# Designing a nanobody against the thioesterase YbgC

A phenylalanine on a loop of the acyl-CoA thioester hydrolase YbgC marks this binding site, surrounded in the starting design by side chains from the nanobody's framework and all three binding loops (CDRs). All structures and binding effects described here are computed predictions, not laboratory measurements.

Target sequence: MYINRTNIRVRYVETDQMGIVHHSNYYIWFEVGRTEFIKDSGMTYTEIEKEKIMFPVVESGCKYIEGAKYEDKLIIETFIEKLTPAKAIFSYNIIRERDNKILAKGSTTHAFVDSETFRVVNLKKKNPEIWRKLTKLYSPE

Starting nanobody: QLQLVESGGGLVQAGGSMRLSCAASRNVDLAIMGWHRQAPGKQRELVAKIYDGRTSYADSVKGRFTISRDNTKNTVYLQMNSLKVEDTAVYYCAALDAGSLGFYWGQGTQVTVSS

Predicted structure:
Amino acid sequence: MYINRTNIRVRYVETDQMGIVHHSNYYIWFEVGRTEFIKDSGMTYTEIEKEKIMFPVVESGCKYIEGAKYEDKLIIETFIEKLTPAKAIFSYNIIRERDNKILAKGSTTHAFVDSETFRVVNLKKKNPEIWRKLTKLYSPE
Amino acid sequence: QLQLVESGGGLVQAGGSMRLSCAASRNVDLAIMGWHRQAPGKQRELVAKIYDGRTSYADSVKGRFTISRDNTKNTVYLQMNSLKVEDTAVYYCAALDAGSLGFYWGQGTQVTVSS
Repeated sequence: MYINRTNIRVRYVETDQMGIVHHSNYYIWFEVGRTEFIKDSGMTYTEIEKEKIMFPVVESGCKYIEGAKYEDKLIIETFIEKLTPAKAIFSYNIIRERDNKILAKGSTTHAFVDSETFRVVNLKKKNPEIWRKLTKLYSPE
Repeated sequence: QLQLVESGGGLVQAGGSMRLSCAASRNVDLAIMGWHRQAPGKQRELVAKIYDGRTSYADSVKGRFTISRDNTKNTVYLQMNSLKVEDTAVYYCAALDAGSLGFYWGQGTQVTVSS
């Protein structure tokens, strides 16, 4: 199983008046981790869109264990939990660097879509090269 | 189920401007939204799309058309400037609802650009 690890620091704009991160910002961090994960496969979102493919989020969730605070240094762990020709499920751990505590666990489910027609596609058939690059980073559960 | 209603089409002189609106019956913040057009005798083509704050445009309209959204009104806009006779078409609002993966069209609005 391939895991991307991306470092971030909690910014002031991400926090409330008490310095605690609003839960909606965790999904922004998931997007950061997913973007870096896709780069590890040898692709960027821009390159994938030139191939007329998009990965819209169909479903998402987050389990909040402990709040992140302003200036916390975090590690975003990102991996593909499930990959089929029809969908990808990414999983995320948000880890506080100083004590390695998991602060949140997340998941996003993505459909594969033709970016011009807006139709769902079978990725393996529509673009075998993108399919192959994703499967290189996917592991059986 | 999602309903899309276009408005703002009509007759405009070449070089003019027009703004199309697409009102959605519910929140579409997470949807892929776009405008397609179909000129007489031609295939329907994507003109502009917006998803997660990112926009893209067909080469034929780049620099002249702008897609935007107002999340408070569940409405997507297409601002069309420097209109050409070649822009004459029926313009359709389209959505892929990420939650249901349902795909939806509006009924279309005619845009006619006269010389």

Each chain is numbered sequentially, without an antibody scheme, making that target phenylalanine F118. Every substitution is in the binder, and each variant is compared with the parent sequence, the best design so far.

1. What does L96I do in CDR3? It gives a far poorer predicted binder. The leucine rests against target V113 and F118, whereas the isoleucine variant cannot be placed reliably on the target. Both side chains are hydrophobic and equal in size, so branching next to the backbone probably fits badly here.

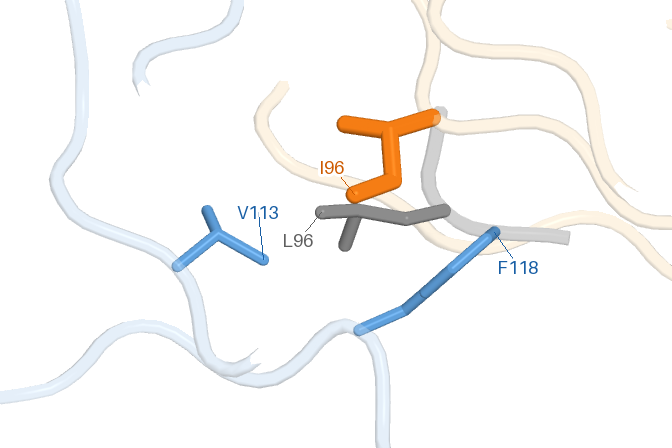
L96I beside target V113 and F118, with the old side chain gray, the new one orange and target residues blue. In every panel, a dashed line is a polar contact in that particular model; the text goes by what most predictions agree on, which may be fewer bonds.

2. How does L96E fare at the same position? It ranks far worse, and no dependable binding arrangement emerges. Glutamate would bring a negative charge to the spot where leucine meets target V113 and F118, and burying it against these nonpolar side chains is likely to be costly.

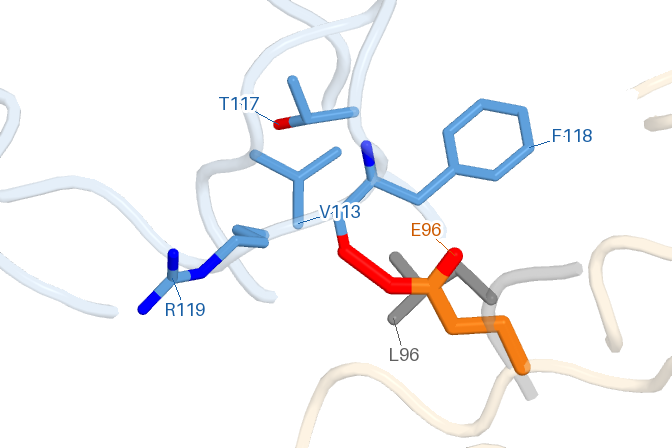
L96E with target V113, T117, F118 and R119.

3. What follows from L101Y, further along CDR3? The variant is predicted to bind far worse. Leucine touches target V58, A111 and V120, but with tyrosine the nanobody's placement becomes uncertain. A rigid ring with a polar tip may not suit this patch of small hydrophobic residues.

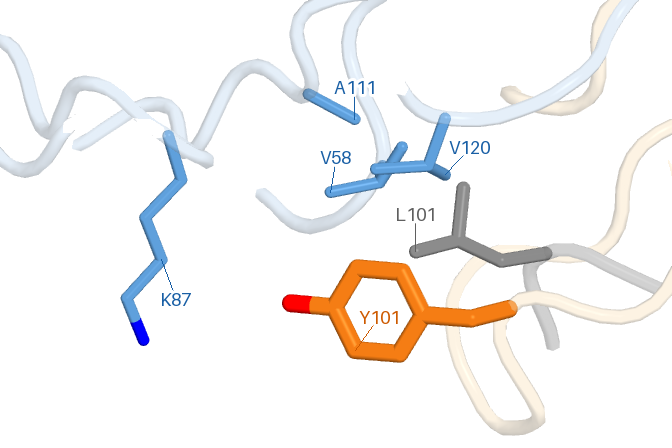
L101Y with target V58, K87, A111 and V120.

4. Does F103Y in CDR3 change the ranking? It ranks about the same and is not kept. Tyrosine preserves the phenylalanine's contacts with target F118 and R119 and adds a hydrogen bond to the backbone of T117. That bond may only repay the cost of taking the hydroxyl out of water.

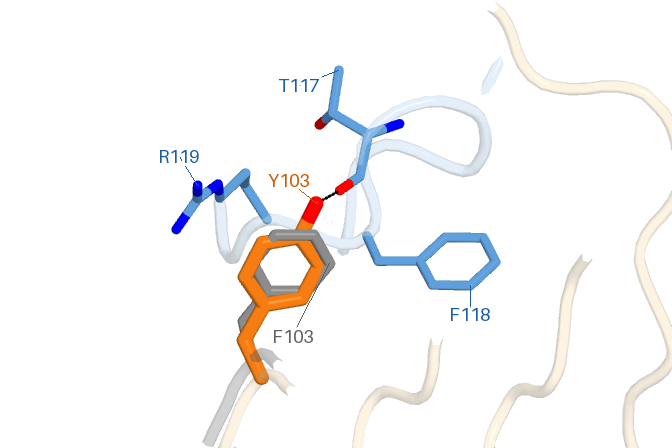
F103Y with target T117, F118 and R119.

5. What is the effect of I32M in CDR1? It is expected to hurt binding. Isoleucine lies against target M54, P56 and F118, while the methionine variant has no trustworthy placement. A compact, branched side chain may fill this hydrophobic space better than a longer, flexible one.

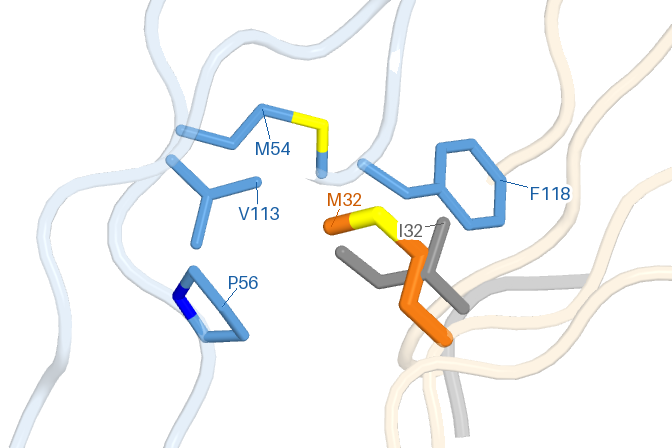
I32M with target M54, P56, V113 and F118.

6. How does L96W in CDR3 compare? It ranks far worse, so the starting design remains the parent sequence. The leucine's contacts with target V113 and F118 give way to a complex too uncertain to interpret. Tryptophan's fused rings may need more room than the site offers.

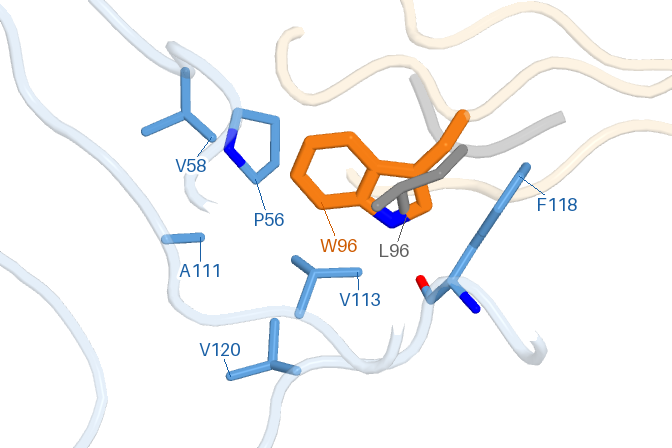
L96W with target P56, V58, A111, V113, F118 and V120.

7. What happens with A98V in CDR3? The variant is a better predicted binder and becomes the parent sequence. Alanine only grazes target V57 and V58, whereas valine settles against P56. Its extra methyl groups plausibly reach nonpolar surface that alanine leaves uncovered.

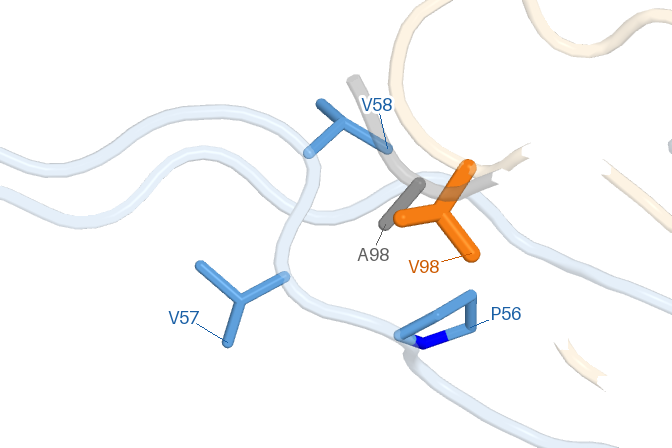
A98V with target P56, V57 and V58.

8. What does G34K do in CDR1? It is expected to hurt greatly, and glycine stays. The glycine just brushes target F118, and the lysine variant cannot be positioned with confidence. A long side chain here would probably compete with the target's ring for space, besides bringing a charge close to it.

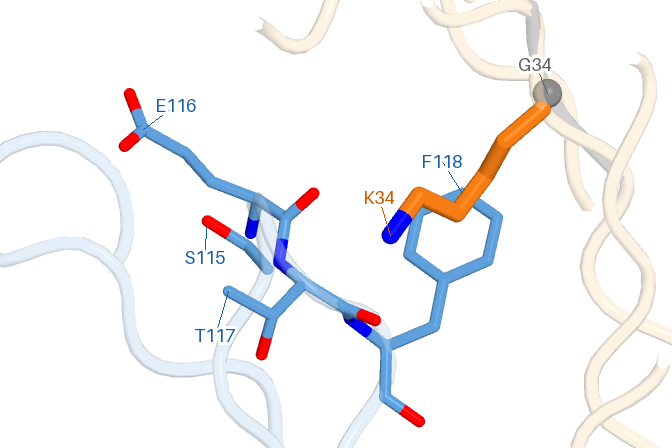
G34K laid onto the parent sequence's pose, with target S115, E116, T117 and F118.

9. How does K49R+L96F, spanning CDR2 and CDR3, fare? It ranks better, and both substitutions are carried forward. Binder R49 keeps the lysine's salt bridge to target E49 and its contacts with M54 and F118, and now hydrogen-bonds to the backbone of S115. Binder F96 retains target V113 and F118 and also reaches P56 and V120, suggesting that a single flat ring suits this hydrophobic surface. Elsewhere, binder V98 gains target V58 and binder F103 gains target T117, while binder L101 loses target A111 and V120. This variant cannot separate the effects of its two substitutions.

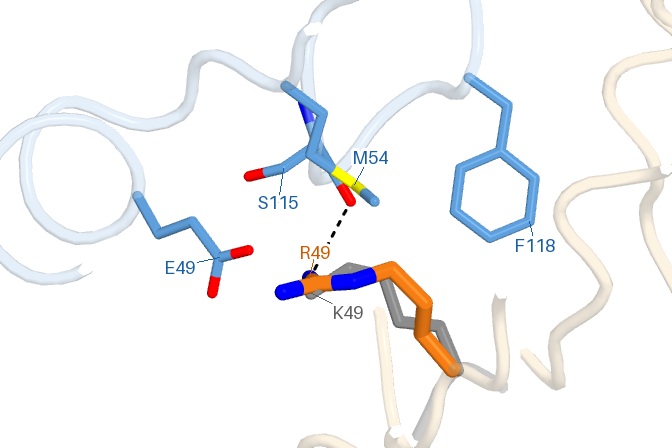
K49R with target E49, M54, S115 and F118.

10. What comes of F103V in CDR3? It is predicted to bind better and joins the parent sequence. Valine still meets target F118 and R119 but gives up the phenylalanine's contact with T117. An aromatic ring seems unnecessary here, though the contacts do not explain the gain.

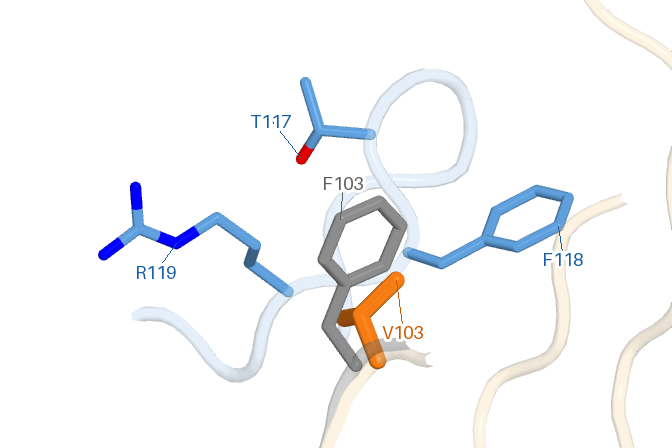
F103V with target T117, F118 and R119.

11. Where does I32F in CDR1 rank? It ranks worse, so isoleucine remains. Phenylalanine keeps target P56 and F118 and touches V113, but loses M54. Taken with I32M, this suggests that the position depends on isoleucine's compact shape as well as its hydrophobicity.

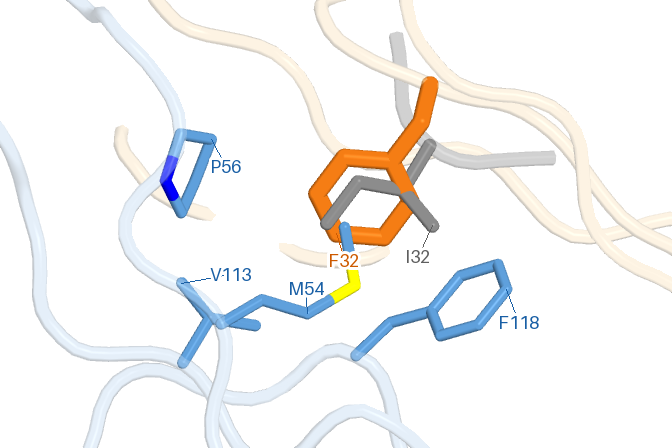
I32F with target M54, P56, V113 and F118.

12. What is the result of R49K+V98L, in CDR2 and CDR3? This is a far poorer predicted binder, and neither substitution is kept. Lysine, like arginine, forms a salt bridge with target E49 and touches M54 and F118, while leucine, like valine, meets target V58. However, binder F96 loses target P56. The longer leucine might disturb CDR3, but the pair alone cannot show which substitution is responsible.

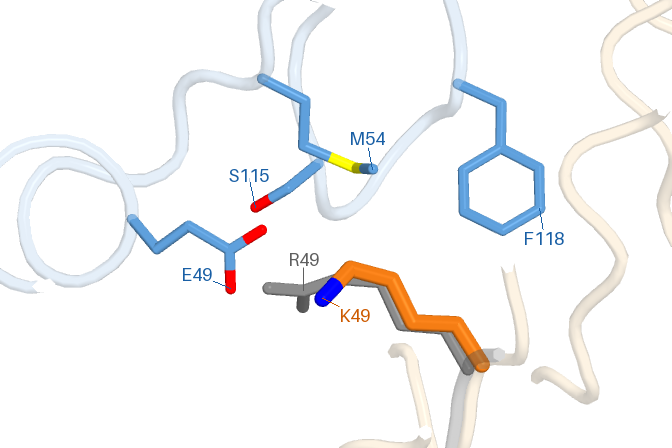
R49K with target E49, M54, S115 and F118.

13. What does A31P+M33I do in CDR1? The pair is expected to help, and both substitutions enter the parent sequence. Alanine has no consistent target contact, whereas proline leans on target P56; binder residue 33 only skims target F118 before and after. Binder Y51 shifts its hydrogen bond from the backbone of target V57 to that of F55, binder D52 no longer sits near the like charge of target E31, and binder F96 loses target F118. Added nonpolar contact, a stiffer loop and less repulsion could all contribute, and neither substitution can be credited alone.

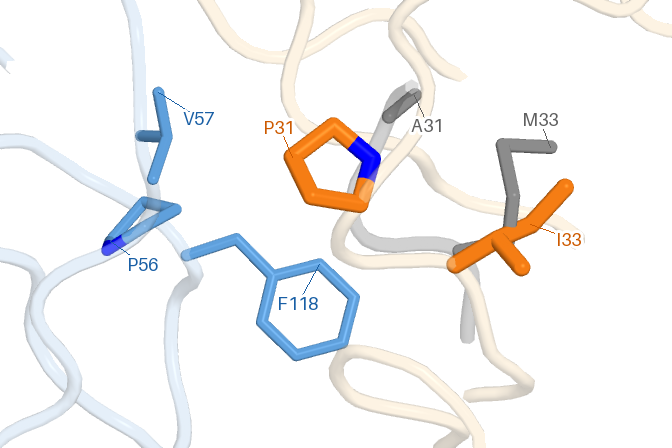
A31P+M33I with target P56, V57 and F118.

14. How does G34L in CDR1 turn out? It is predicted to bind far worse and is dropped. Leucine presses on target F118, which glycine hardly reaches, but binder H36 in the framework loses both its contact with F118 and its hydrogen bond to the backbone of target E116. New contacts from binder Y51 and D52 to the target's F55 to V57 stretch apparently do not compensate. Together with G34K, this suggests that glycine leaves room for the target's ring.

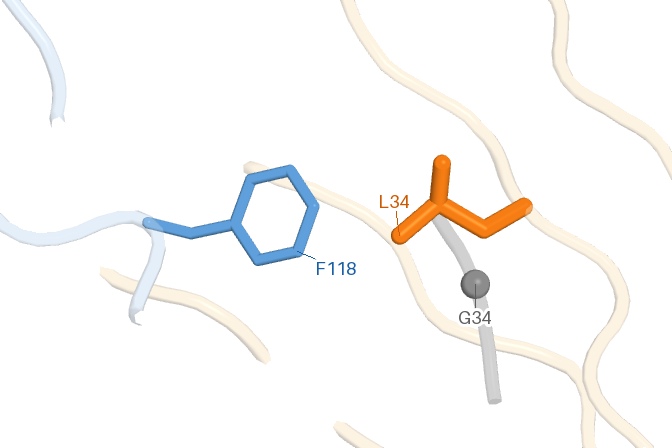
G34L with target F118.

15. What does R49K in CDR2 do on its own? The ranking is essentially unchanged, and arginine stays. Lysine preserves the salt bridge to target E49 and the contacts with M54 and F118, but lacks the hydrogen bond to the S115 backbone, which therefore seems to matter little. By inference, L96F is the likelier source of the gain in variant 9 and V98L of the loss in variant 12, although the parent sequences differ.

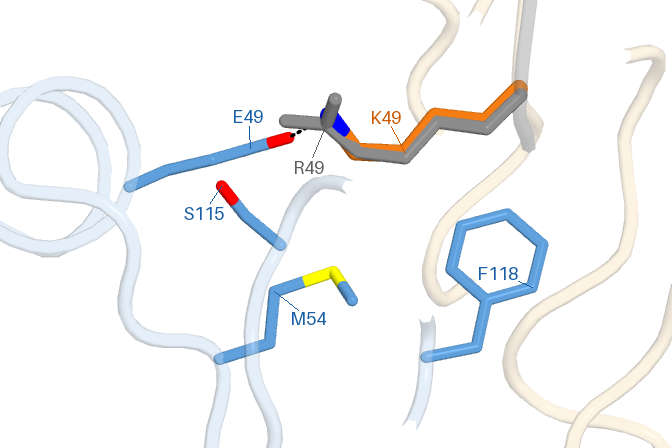
R49K with target E49, M54, S115 and F118.

The best design overall is variant 13, which carries A31P+M33I+K49R+L96F+A98V+F103V. It ranks far better than the starting design, and its interface is predicted with confidence.

Final nanobody: QLQLVESGGGLVQAGGSMRLSCAASRNVDLPIIGWHRQAPGKQRELVARIYDGRTSYADSVKGRFTISRDNTKNTVYLQMNSLKVEDTAVYYCAAFDVGSLGVYWGQGTQVTVSS

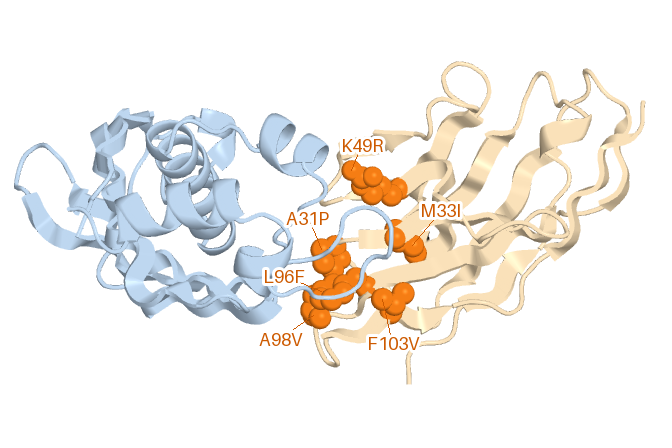
The whole final complex, with the target pale blue, the binder pale orange and side chains that differ from the start as orange spheres.

The predictions favor a binder that surrounds target F118 without crowding it. Binder I32, H36, L46, R49, A94 and V103 line that ring, while G34 appears to leave it space. The neighboring hydrophobic surface, formed by target M54, P56, V58, V113 and V120, favors closely fitted nonpolar side chains: isoleucine at binder position 32, phenylalanine at 96, valine at 98 and leucine at 101, along with proline at 31, tested only together with isoleucine at 33. At 103, valine is preferred to an aromatic ring.

Around this core, the modelled interface pairs target E49 with binder R54 and a positive side chain at binder position 49, either arginine or lysine, while binder H36 and Y51 hydrogen-bond to the target backbone. The predictions argue against large side chains at 34, methionine or phenylalanine at 32, tyrosine at 101, probably leucine at 98, and a negative charge, branching next to the backbone or tryptophan's bulk at 96.